The starting design is a 74-residue minibinder that lays its first strand alongside a strand of its target, a DUF402 domain-containing protein from Tumebacillus. All structures and outcomes here are computed, and no statement about binding has been tested by experiment.

Target sequence: MKRKYADFRKSRRVLEKTFRVREVEADGFHGRVSILQMDRVDEPFVWKYDNGKPLTLMATGVQWMDHVPFQGHYVLNTVFDEQGEIVQWYIDIMKQHGVTEDGVPWYDDLYLDLVVLPTGEVYLLDEDELEDALKGGHISQADYDLAWRETRRLQEEIAAGRFPNPKWAEHRRFLLGTH

Starting sequence: MSKNFKTLAEVFLQADEIKTKRDGNLEITVGSFSENESIILYYKDDKLIGFEILGFTNEKFIKFVKKILDEKIQ

Binder residues I18, T20 and R22 pair through their backbones with target F19, K17 and L15. Beside this strand, the binder's first helix rests on the target's V99–D102 segment. Below, target residues are always marked as such, and each design is compared with the parent sequence, the best one so far.

The first design is Y43K+N58Q. Y43, on the third strand, grazes target D102, while loop residue N58 has no lasting contact. Predicted affinity falls sharply. No reliable binding mode emerges, and these sparse contacts do not explain why.

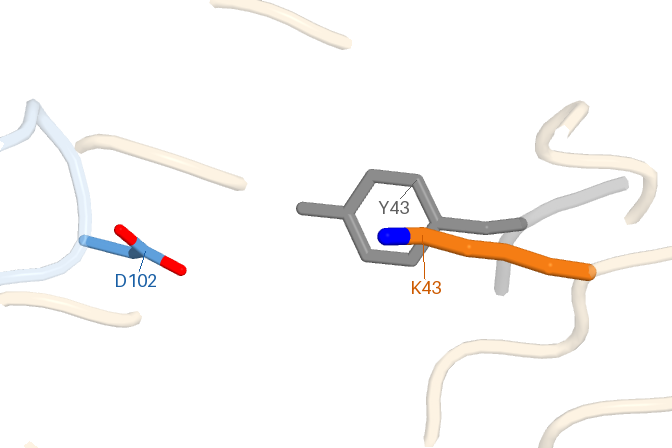
Y43K beside target D102, with the old side chain in gray, the new one in orange and target residues in blue. Throughout, dashed lines are the polar contacts of just the one model drawn; the text counts only contacts that most of the models share.

In L13A+E17A, the leucine being replaced lies against target V99, and the glutamate rests on target T18 and R20, forming a salt bridge with the latter. The modelled interface deteriorates severely, leaving the binder's position uncertain. Alanine probably reaches too little of either surface.

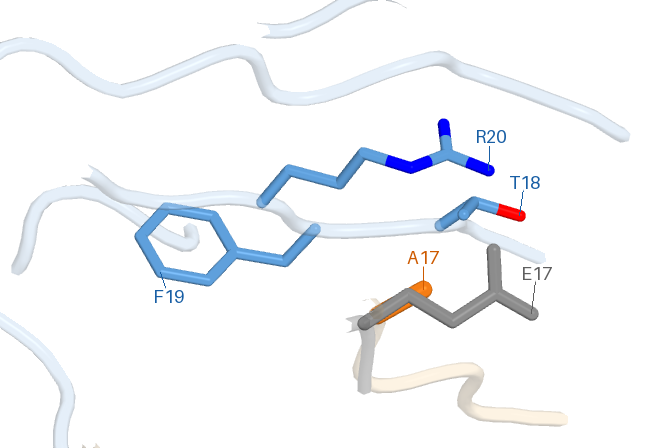
E17A with target T18, F19 and R20.

T29I+K72L alters a second-strand residue with no steady contact and a second-helix lysine that leans on target E101 and pairs with its charge. It ranks far worse, with no dependable placement. Leucine cannot form that salt bridge, a plausible cost, though T29I may also contribute.

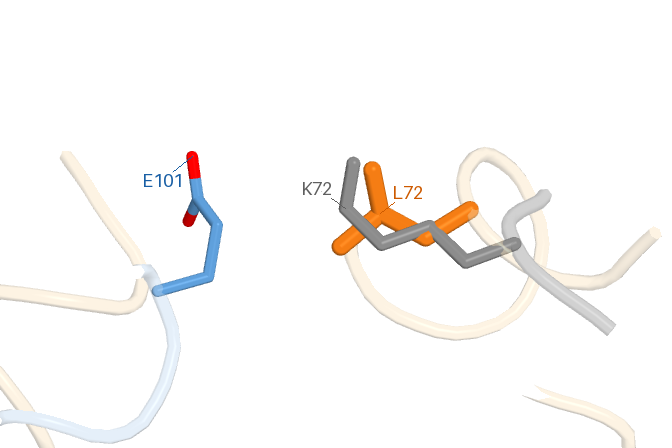
K72L beside target E101.

I28K+Y43K combines a second-strand position that has no stable contact with the tyrosine that brushes target D102. The modelled interface improves, and this becomes the parent sequence. K43 forms a salt bridge with target D102, although it also approaches the like-charged target R9; K28 makes no lasting contact. Binder D16 loses its salt bridge to target R22, and binder R22 its hydrogen bond to the target R9 backbone. The new charge pair may explain the gain, but Y43K fared badly alongside N58Q, so its companion mutation evidently matters.

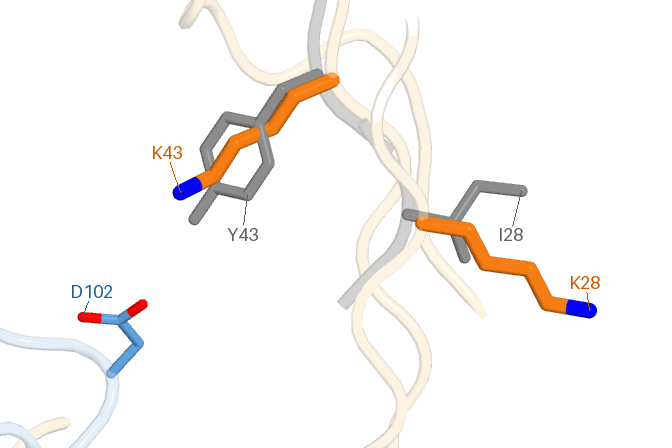
Y43K and I28K, with target D102.

F12R+K21E replaces a helix phenylalanine lying on target D102 and a strand lysine lying on target E16. The pair is predicted to diminish binding greatly, and no convincing complex forms. Losing the ring may loosen the helix's fit, while E21 would put acid beside acid.

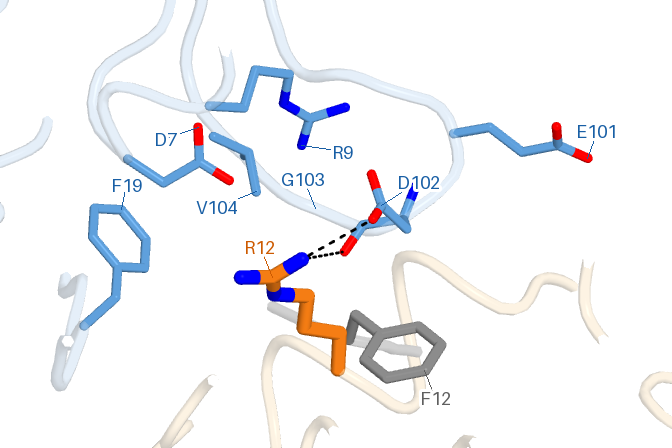
F12R among target R9, F19 and E101–V104.

L13Y+D16M comes next. In the parent sequence, L13 nestles against target R32, V99 and G103, and D16 has a backbone hydrogen bond with target R22. The design underperforms badly in silico, without a trustworthy pose. Tyrosine may fit the leucine's site poorly, and methionine removes an acid near a target arginine.

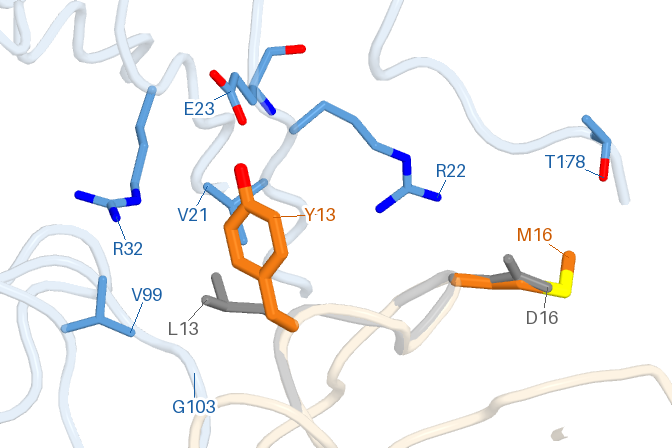
L13Y and D16M near target R22, R32, V99 and G103.

G31Y+E59K changes residues in the second strand and second helix, neither in steady contact with the target. Predicted affinity rises, and both mutations enter the parent sequence. Y31 hydrogen-bonds to target D102, while K59 has no stable partner. Binder D16 regains its salt bridge, and K72 stops packing against target E101. Either the added hydrogen bond or the more positive charge could be responsible.

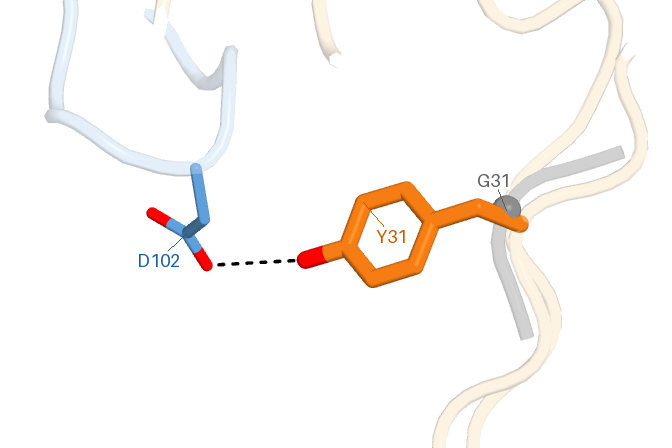
G31Y beside target D102.

L13R+I18P+F33E alters the leucine on target V99 and G103, the isoleucine that pairs with and rests on target F19, and a loop residue without lasting contacts. It ranks much worse and finds no credible pose. Proline lacks the amide hydrogen used in strand pairing, and arginine brings charge to a nonpolar contact; either could be enough.

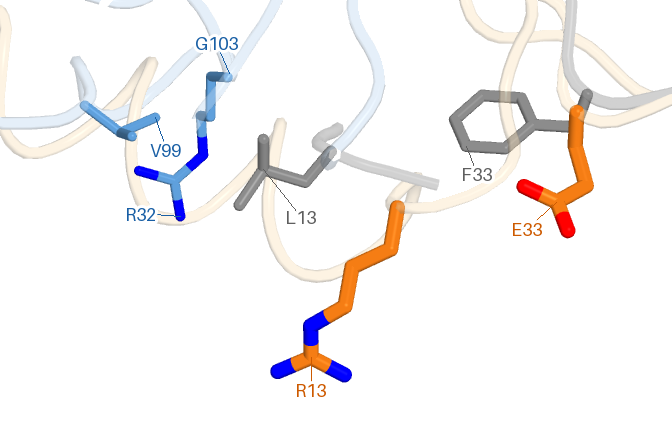
L13R and F33E overlaid on the parent's pose, with target R32, V99 and G103.

Of the residues changed in E10D+E17F+K63E, only E17 steadily touches the target, at T18 and R20. The modelled interface deteriorates. F17 still covers both residues but cannot make the salt bridge to target R20, and binder K19 gains one with target D39. The lost charge pair is a likely cause, though the other mutations may share the blame.

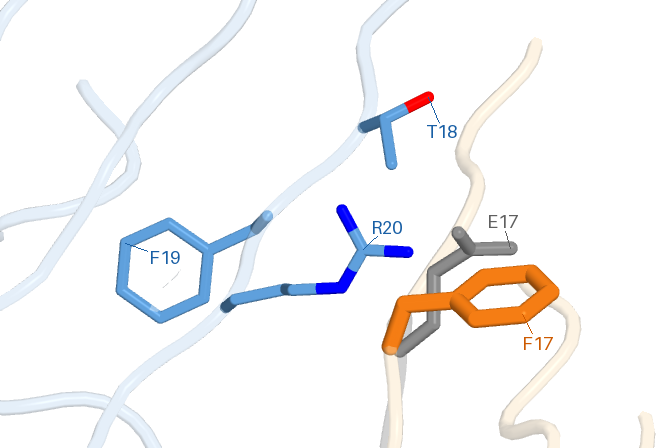
E17F with target T18, F19 and R20.

A15D+E17Y+Y31M replaces a loop alanine that skims target R22, the glutamate paired with target R20, and the tyrosine bonded to target D102. Predicted affinity drops steeply. The binder has no well-defined position, perhaps because two polar interactions are removed together.

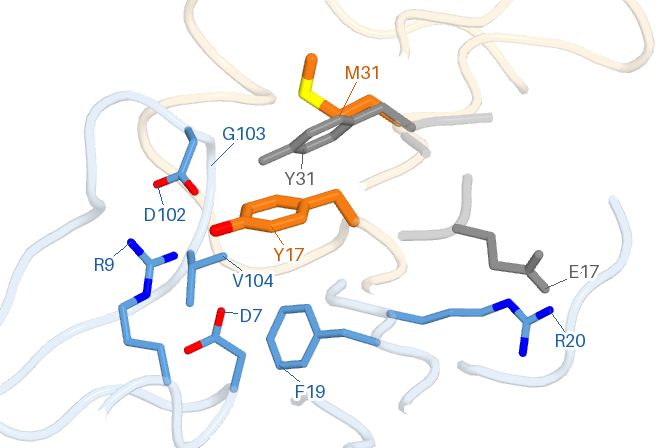
E17Y and Y31M overlaid on the parent's pose, near target R9, F19, R20 and D102.

I18D+T20W changes the strand residues that lie against target F19 and K17 and share backbone hydrogen bonds with them. This design is predicted to diminish binding strongly, and its placement is unresolved. Aspartate is a poor strand former and an unsuitable neighbor for an aromatic ring, while tryptophan may crowd the pairing.

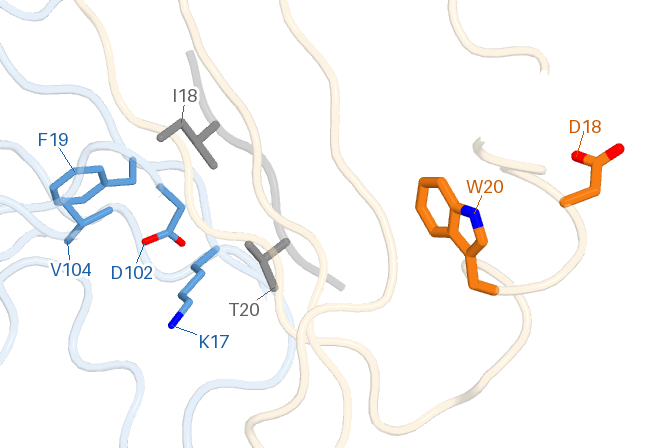
I18D and T20W overlaid on the parent's pose, with target K17, F19, D102 and V104.

T29S+Y31G+S38K restores glycine in place of the tyrosine bonded to target D102 and changes two strand residues with no steady contacts. It outperforms the parent sequence in silico and replaces it. None of the new residues keeps hold of the target; binder D16 again loses its salt bridge, and I18 its packing on target F19. The contacts do not explain the gain, but they show that the Y31 hydrogen bond is dispensable here.

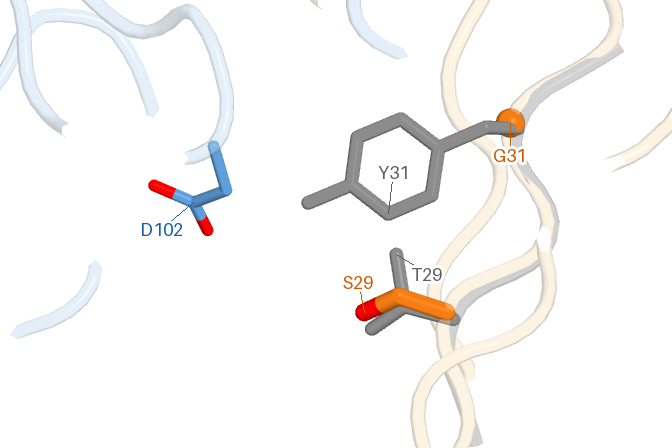
Y31G and T29S, with target D102.

In L8R+E17W, the original leucine rests on target E101 and the glutamate on target T18 and R20. The modelled interface deteriorates drastically, with no secure pose. The salt bridge to target R20 is again forfeited, and arginine may not reproduce the leucine's fit despite the acid nearby.

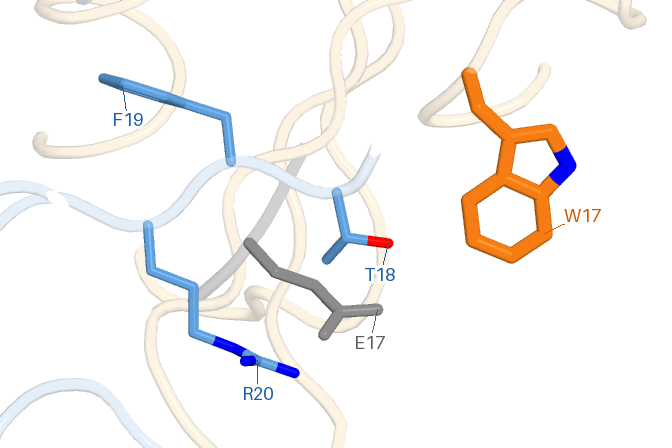
E17W overlaid on the parent's pose, with target T18, F19 and R20.

K19A+R22V shortens two strand side chains. K19 lies on and hydrogen-bonds to target T18; binder R22 pairs with and rests on target L15 and hydrogen-bonds to the backbone of target R9 and S11, despite the nearby positive target R12. The design ranks far worse, and its docking is uncertain. Neither replacement can supply side-chain hydrogen bonds, which probably weakens this end of the strand.

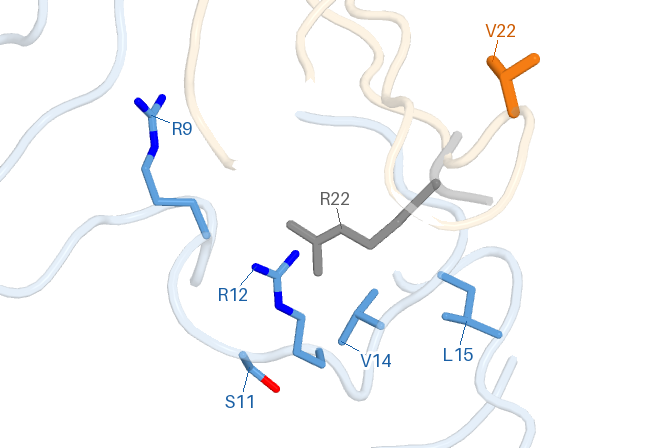
R22V overlaid on the parent's pose, with target R9, S11, R12, V14 and L15.

L8F+F12L+A15S swaps the residues lying on target E101 and D102 and alters the alanine at the fringe of target R22. Predicted affinity falls a long way, and no clear binding mode remains. Because the helix face stays hydrophobic, the result suggests that shape matters as well.

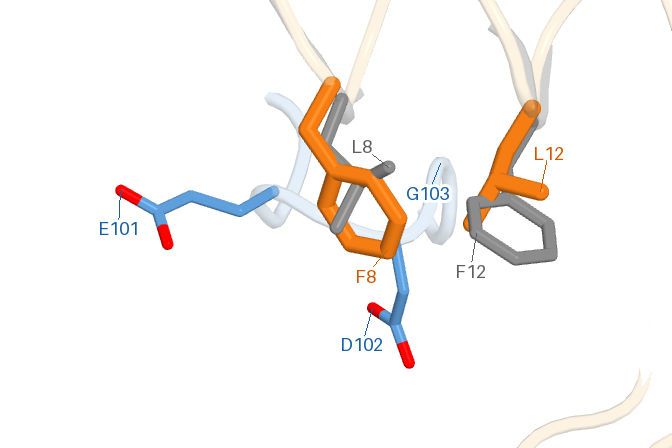
F12L and L8F with target E101, D102 and G103.

L13N+D46A replaces the leucine on target V99 and G103 and a loop aspartate with no stable contact. It underperforms by a wide margin in silico. Neither new residue engages the target steadily, and binder D16 loses its backbone hydrogen bond with target R22. Polar asparagine appears unable to maintain the leucine's packing.

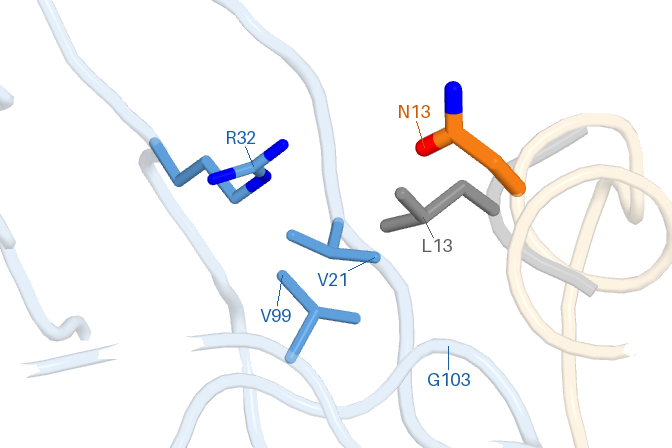
L13N with target V21, R32, V99 and G103.

The best design overall is the one produced by T29S+Y31G+S38K, which carries I28K+T29S+S38K+Y43K+E59K relative to the start. It ranks far better than the starting design, and its interface is predicted with confidence.

Final sequence: MSKNFKTLAEVFLQADEIKTKRDGNLEKSVGSFSENEKIILYKKDDKLIGFEILGFTNKKFIKFVKKILDEKIQ

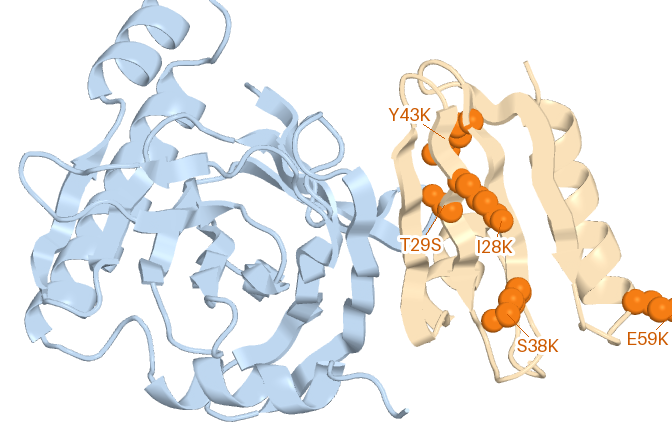
The final complex, with the target in pale blue, the binder in pale orange and side chains that differ from the start as orange spheres.

For this target, the predictions favor an intact binder strand from D16 to R22, with strand-friendly I18 and T20, an acid at 17 facing target R20, lysines at 19 and 21 against target T18 and E16, and arginine at 22 reaching the target's R9–S11 backbone. On the first helix they favor L8 and F12 against target E101 and D102, A9 sharing a backbone hydrogen bond with target E101, and leucine at 13 on target V99 and G103. K72 and K43 supply positive partners for target E101 and D102.

Every improving design adds lysine at a position with no steady contact, so extra positive charge there may help, although no mutation was tested alone. With the same caution, the predictions argue against proline or aspartate at 18, bulk at 20, loss of the charges at 17, 22 or 72, and smaller, larger or polar replacements for L13.